# Mutations in a minibinder against a Bacteroides PIN domain

The target was a PIN domain from Bacteroides, possibly one domain of a larger protein. Its binding site was an almost entirely helical surface with hydrophobic, polar and positively charged side chains.

Target sequence: MGNNCIDIRNYAPKSMDNFFFDNNIWVFLFCPIGNHDKSKQKIYSSFLQSVRQVNATIWINSLVISEFANVSIKLDYNLWKKNEVKEVSLETDLDYKQVYRKSQRYHDTVASICAAINQILVLCEKCTDNFNALNIQSILSHFIDIDFNDSYYIELCRHSSFKFVTDDKDFMNTSNNNIVILGNLKK

Starting minibinder, 68 residues: MKESKALEFAEEVFKQALKHPDGDVFFLPISPNTSGIAFVGEEKITVDIYDGEEDKIFLFEFPYDAFQ

Folding the sequences together gives this model.
């Protein structure tokens, strides 16, 4: 028995639903850096509003927070490098630790990312994962087919009976854990 | 923060949300411990202001013609 994949636009949240949002959803909604895909932002913001309207629960763990922070800062670092490459003569002038992290731009970006993370945490309940009960061998066996973190989130959602919300289509091709997956299935 | 300060932030979030062309949710990072989120409904916009220093949420509701 494979996953039950549902187009998110066709799912109406219920008050007793427990959702777990993949990092890519949070990035579309709250990442302060770069241009956002407006159609995906509309899809996922409408879903978030519907979840709030019925007071369903969104769960989040430390790994999602780590991903959000790291993706967001990497996006800004890459934008900074792109803008600075025409003003410098040496690769060391673009060093992450010695130059970028010491800049006012880095300080401002971190402040924005922290604000985003705090708002995400207000919308969520923190998950303890119950790591001892997760099937690590299942996570590792799917790693070749999907991103490691996606494999971890799917096992977490199976164990905790969470509905997994993601924009990533790679999980459609895996034999996995009989969980409900909500995403943008129409192209 | 005091409610009057939260209202000042909420007005800014509301005004920014009205300019946002797409989406039912608009997020404004104000500072590491202060943020706002607007939920754009059919009749009104609700704005939550989060005060991380005191771990408080202020809720405001605005009709679309507020602050004209």

All structures and binding effects were computed, and none was measured. Each design was made from the best one so far, called the template, and compared with it.

## The binder's strands and the loop before strand 1

The first design carried F39W in the binder's second strand. The starting binder could not be placed reliably on the target, so F39 had no assignable contacts. Predicted affinity rose sharply, and this design became the template. W39 lay against target L48, Q49, R52 and L123. The broad indole ring probably anchored the binder by covering both leucines and the aliphatic parts of their polar neighbors.

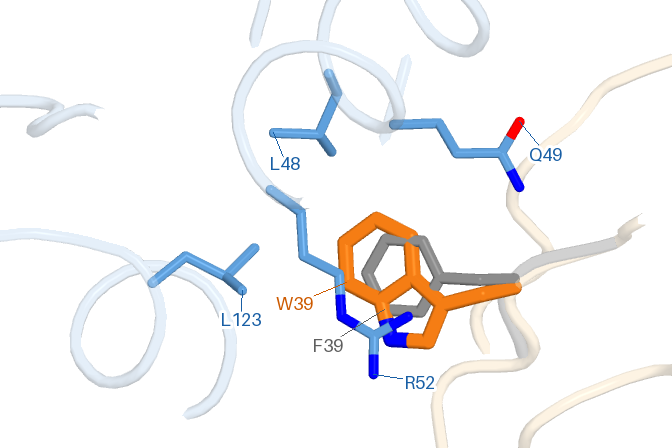
F39W beside target L48, Q49, R52 and L123, with the old side chain gray, the new one orange and target residues blue. Dashes in these pictures mark polar contacts in a single prediction; some don't hold up in repeat predictions, and the text doesn't count them.

D22L/L59Y changed a loop and the fourth strand. Binder D22 had rested against target K38 and formed a salt bridge with it, while L59 had no stable contact. Predicted binding after these mutations was reduced, and the template was kept. L22 made no lasting contact, and Y59 only grazed target V122. Binder D24 lost its interactions with target K42 and S45, although binder G23 gained a backbone hydrogen bond to target Q49 and binder V25 met target F30. Lost charge pairing may have outweighed these gains, but neither mutation was tested alone.

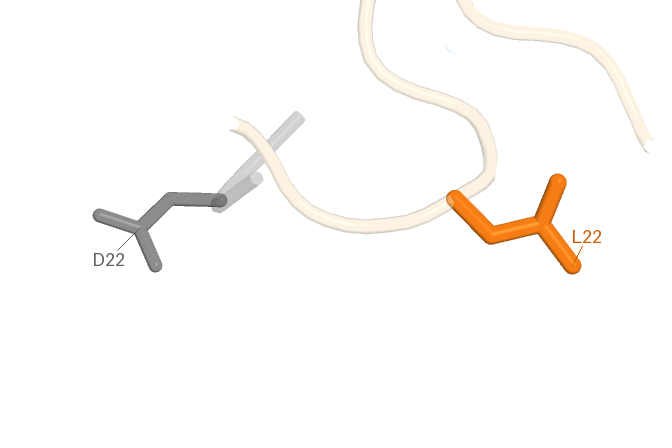
D22L, with the old binder laid onto the new pose and no target residue near enough to draw.

F27H replaced a first-strand phenylalanine that sat against target F30, A115, A116 and Q119. What it produced was far weaker predicted binding, and it was not retained. The binder no longer had a reliable placement. The smaller, more polar imidazole was probably a poor match for a patch made largely of an aromatic ring and alanine methyl groups.

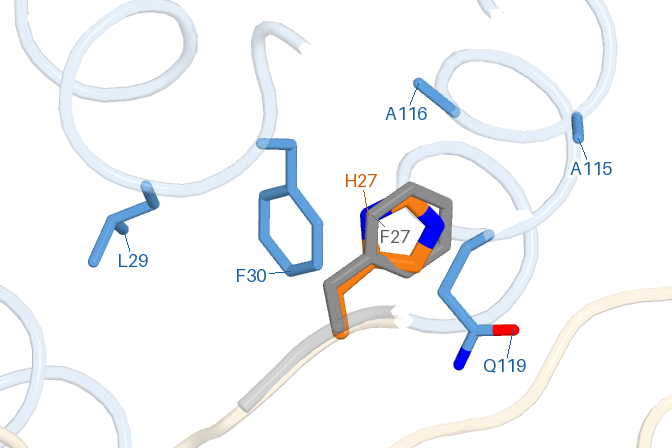
F27H with target L29, F30, A115, A116 and Q119.

## The binder's loops and adjoining strand positions

P32A altered a binder loop proline that touched target A111 and hydrogen-bonded through its backbone to target N118. Introducing it raised the predicted affinity, and the mutation was carried forward. A32 made the same contacts, so these did not explain the gain. Removing the proline ring may have let the loop adopt a less strained shape.

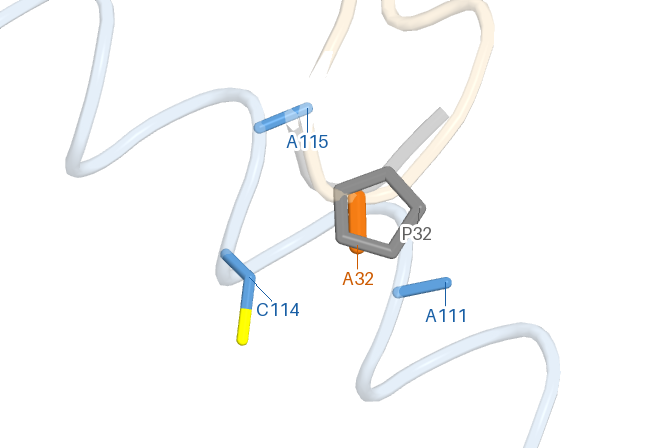
P32A with target A111, C114 and A115.

D24L replaced a loop aspartate that formed a salt bridge with target K42, a hydrogen bond to S46 and a backbone hydrogen bond to S45, while lying against S45, S46 and Q49. Computed affinity went down, and the template kept D24. Leucine preserved the packing and the backbone bond but lost the salt bridge and the bond to target S46. It probably fell short because it gave up polar interactions without reaching any new partner.

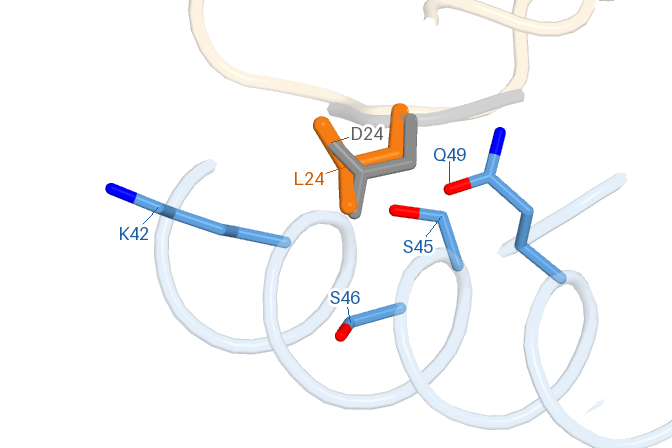
D24L with target K42, S45, S46 and Q49.

G52A/L59T changed a loop glycine and a fourth-strand leucine, neither of which had a persistent target contact. Modelled binding after the pair was improved, and both mutations entered the template. Binder A52 now rested on target N118, whereas T59 stayed out of contact. The added methyl group offered a plausible explanation, but its effect could not be separated from that of L59T.

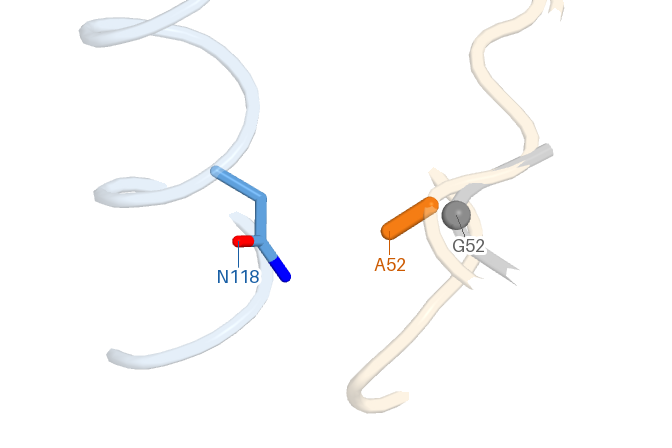
G52A with target N118.

F26Y added a hydroxyl to a first-strand ring that did not engage the target. The result was essentially unaltered predicted binding, and F26 was kept. Y26 also found no steady partner on the target, which probably left the hydroxyl with little to contribute.

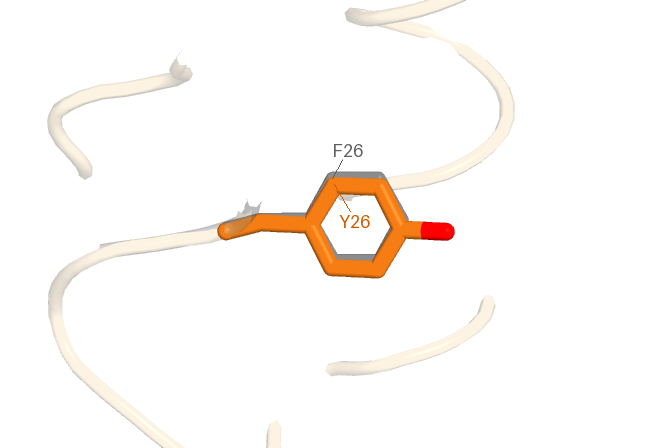
F26Y, with no target residue near enough to draw.

G23L placed a side chain on a loop glycine that only brushed target K42 and S45. Introducing it increased the computed affinity, and this design became the template. L23 packed against target Q41, while target Q49 gained a backbone hydrogen bond from binder D24 and packing from binder V25. Binder D22 lost its hold on target K38, and binder D24 its salt bridge to target K42. The new contacts, perhaps helped by a less flexible loop, appeared to more than repay the lost charge pairs.

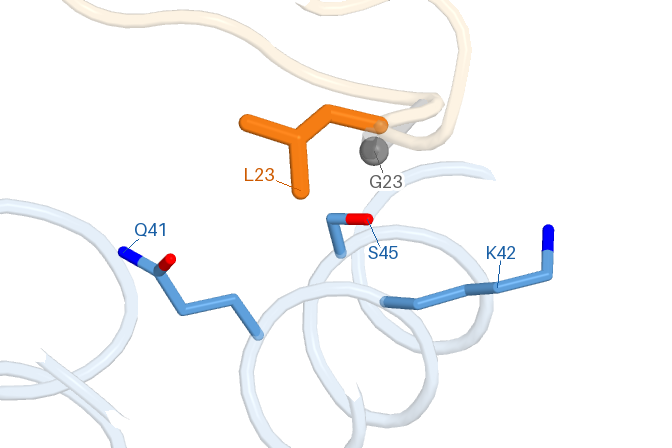
G23L with target Q41, K42 and S45.

L23F exchanged that leucine, which lay against target Q41, for an aromatic residue. Predicted affinity was about flat, and L23 stayed. F23 also met target Q41. Binder D22 touched target K38 and formed a backbone-to-backbone hydrogen bond with target K42, while binder D24 shifted its packing from target Q49 to K42. The larger ring seemed to offer nothing beyond what leucine supplied.

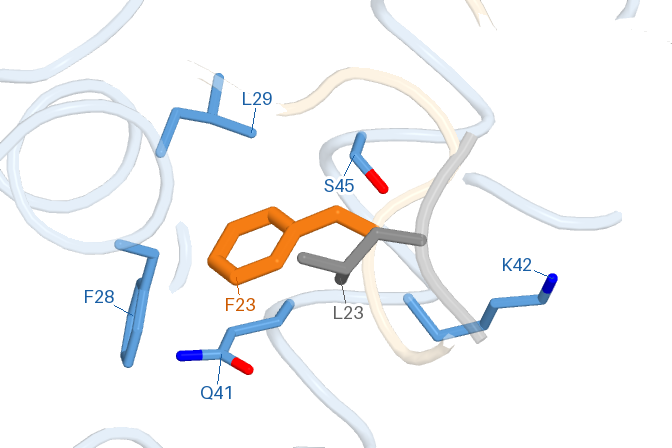
L23F with target F28, L29, Q41, K42 and S45.

## The sheet face against the target helices

W39Q/G41W removed the tryptophan that covered target L48, Q49, R52 and L123, and placed one at a loop glycine that had just reached target Q49. Predicted binding after this exchange was reduced, and neither mutation was kept. Binder Q39 hydrogen-bonded to target Q49 and R52 and lay against R52, but touched neither leucine. Binder W41 rested on target Q49 and Q53, and binder I37 reached target L123. The new contacts probably did not replace an indole over both leucines, although the two mutations were not isolated.

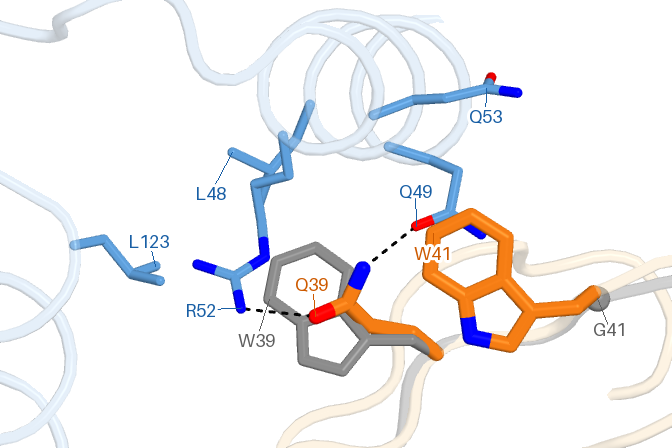
W39Q/G41W with target L48, Q49, R52, Q53 and L123.

F27I replaced the binder ring that, in this template, contacted target F30, A116 and Q119. It produced weaker modelled binding, so F27 remained. I27 reached the same residues. Elsewhere, binder A52 lost target N118, while binder D24 regained its salt bridge to target K42 and binder S35 met target A115. Taken with F27H, this suggested that the patch preferred a side chain that was large and flat as well as hydrophobic.

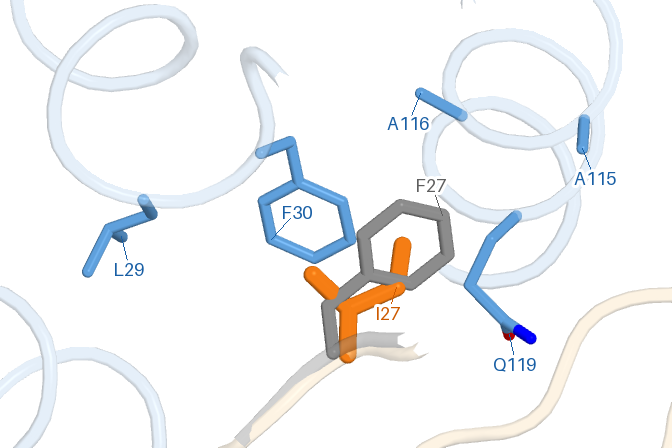
F27I with target L29, F30, A115, A116 and Q119.

D48L changed a third-strand aspartate in marginal contact with target R52. Introducing it lowered the predicted affinity, and the template was unchanged. The new leucine had no stable target contact. So small a change in contacts explained little, though the aspartate may have offered longer-range attraction to the arginine.

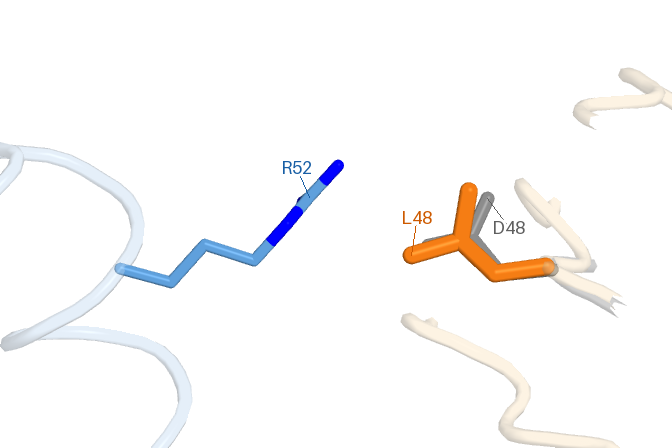
D48L with target R52.

## The loop before strand 1 and the ends of strand 2

D24Y replaced an aspartate that now made backbone hydrogen bonds to target S45 and Q49, hydrogen-bonded to S46, and lay against S46 and Q49. Computed affinity stayed roughly level, and D24 was retained. Y24 spread across target K42, S45, S46 and Q49, keeping only the backbone bond to S45. Its wider packing may have offset the lost hydrogen bonds, a compensation that leucine had not achieved in an earlier template.

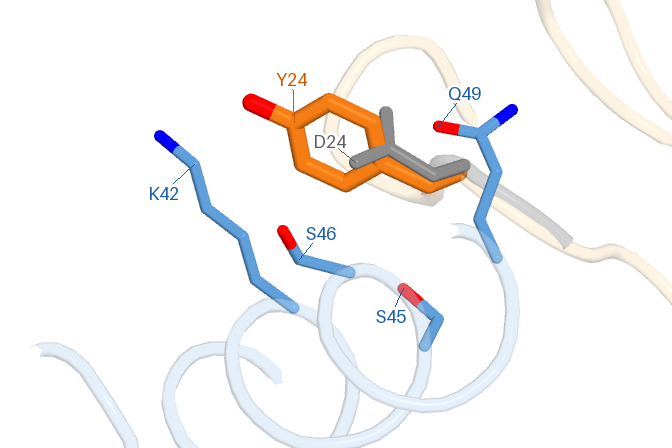
D24Y with target K42, S45, S46 and Q49.

L23H put a polar ring in place of the leucine on target Q41. Predicted binding after the mutation was about the same, and the template stood. H23 both touched target Q41 and hydrogen-bonded to it, and binder D22 and D24 shifted their contacts as they had with L23F. The added bond may have gained little because both partners could otherwise bond to water.

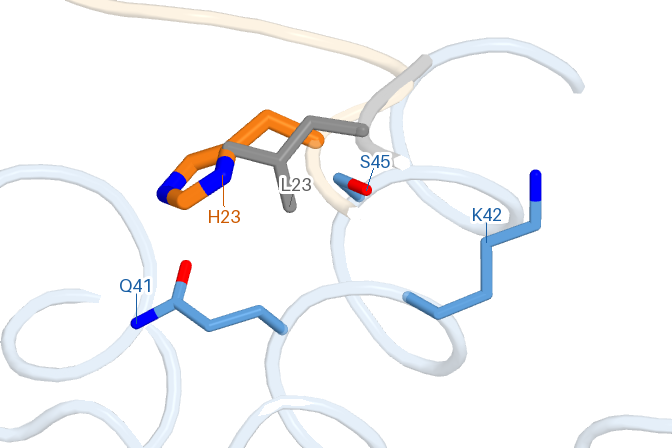
L23H with target Q41, K42 and S45.

L23K swapped the same leucine, in contact with target Q41, for a positively charged residue. What followed was largely unaltered modelled binding, and L23 was again kept. K23 still lay against target Q41. Binder D22 gained contacts with target K38 and K42, while binder D24 met target K42 and lost both its packing and its backbone bond to Q49. The similar results for leucine, phenylalanine, histidine and lysine suggested that reaching target Q41 mattered more than side-chain chemistry.

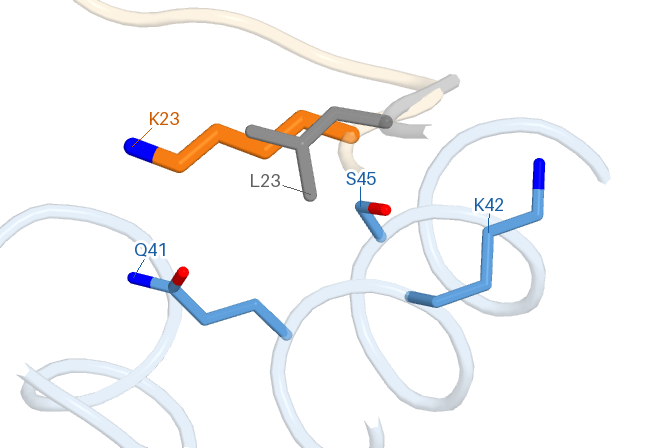
L23K with target Q41, K42 and S45.

T34M lengthened a second-strand residue that only skimmed target A115. Introducing it left the predicted affinity about where it was, and it was not adopted. M34 made the same glancing contact, so the extra length apparently found no surface to cover.

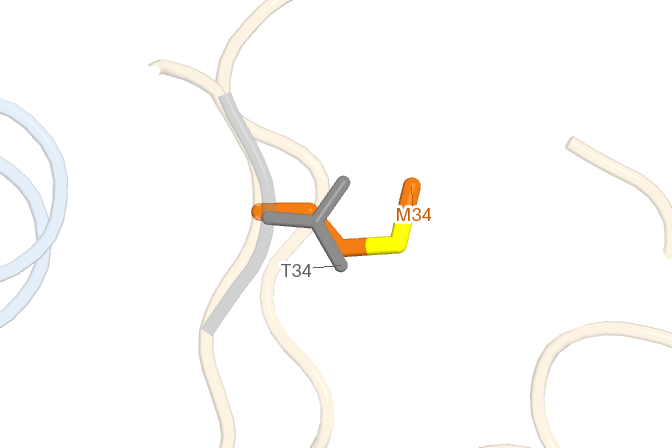
T34M, with no target residue near enough to draw.

V40N replaced a second-strand valine whose backbone hydrogen-bonded to target Q49. Predicted affinity fell, and V40 was kept. N40 preserved the bond, so the contacts did not account for the loss. Valine favors strand conformations more than asparagine does, and it may have held this segment in better shape.

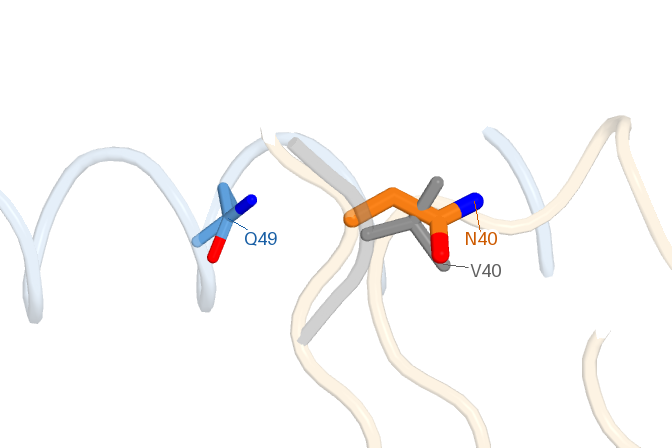
V40N with target Q49.

## The assembled interface

The best design carried G23L/P32A/F39W/G52A/L59T. It was predicted to bind far better than the starting binder, and its interface was modelled with confidence.

Final sequence: MKESKALEFAEEVFKQALKHPDLDVFFLPISANTSGIAWVGEEKITVDIYDAEEDKIFTFEFPYDAFQ

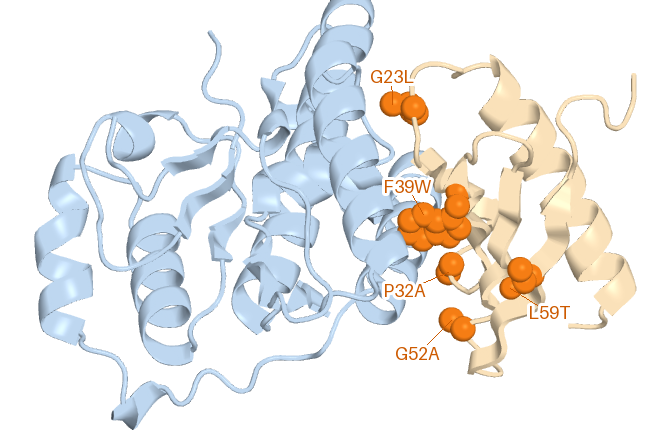
The whole final complex, with the target pale blue, the binder pale orange and side chains that differ from the start as orange spheres.

The predictions favored a binder sheet that presented two large aromatic side chains to the target helices: tryptophan at position 39 over target L48, Q49, R52 and L123, and phenylalanine at position 27 against target F30, A116 and Q119. Binder V25, P29, I37 and Y50 extended the packing, and binder S35 hydrogen-bonded to target Q119, although none of these was varied.

Around this center, the predictions favored a side chain at binder position 23 that reached target Q41, whether aliphatic, aromatic or charged. Position 24 accepted aspartate for its polar contacts or tyrosine for its breadth, and position 32 did better with alanine than with proline. Binder A52, against target N118, was favored in combination with T59. The substitutions tried at positions 26 and 34 made little difference.

The mutations to avoid, by these predictions, were histidine or isoleucine at binder position 27, leucine in place of D24 or D48, asparagine at position 40, and the pairs D22L/L59Y and W39Q/G41W. Overall, the modelled target preferred intact aromatic cover of its hydrophobic patches, with loops that fitted closely against the polar residues around them.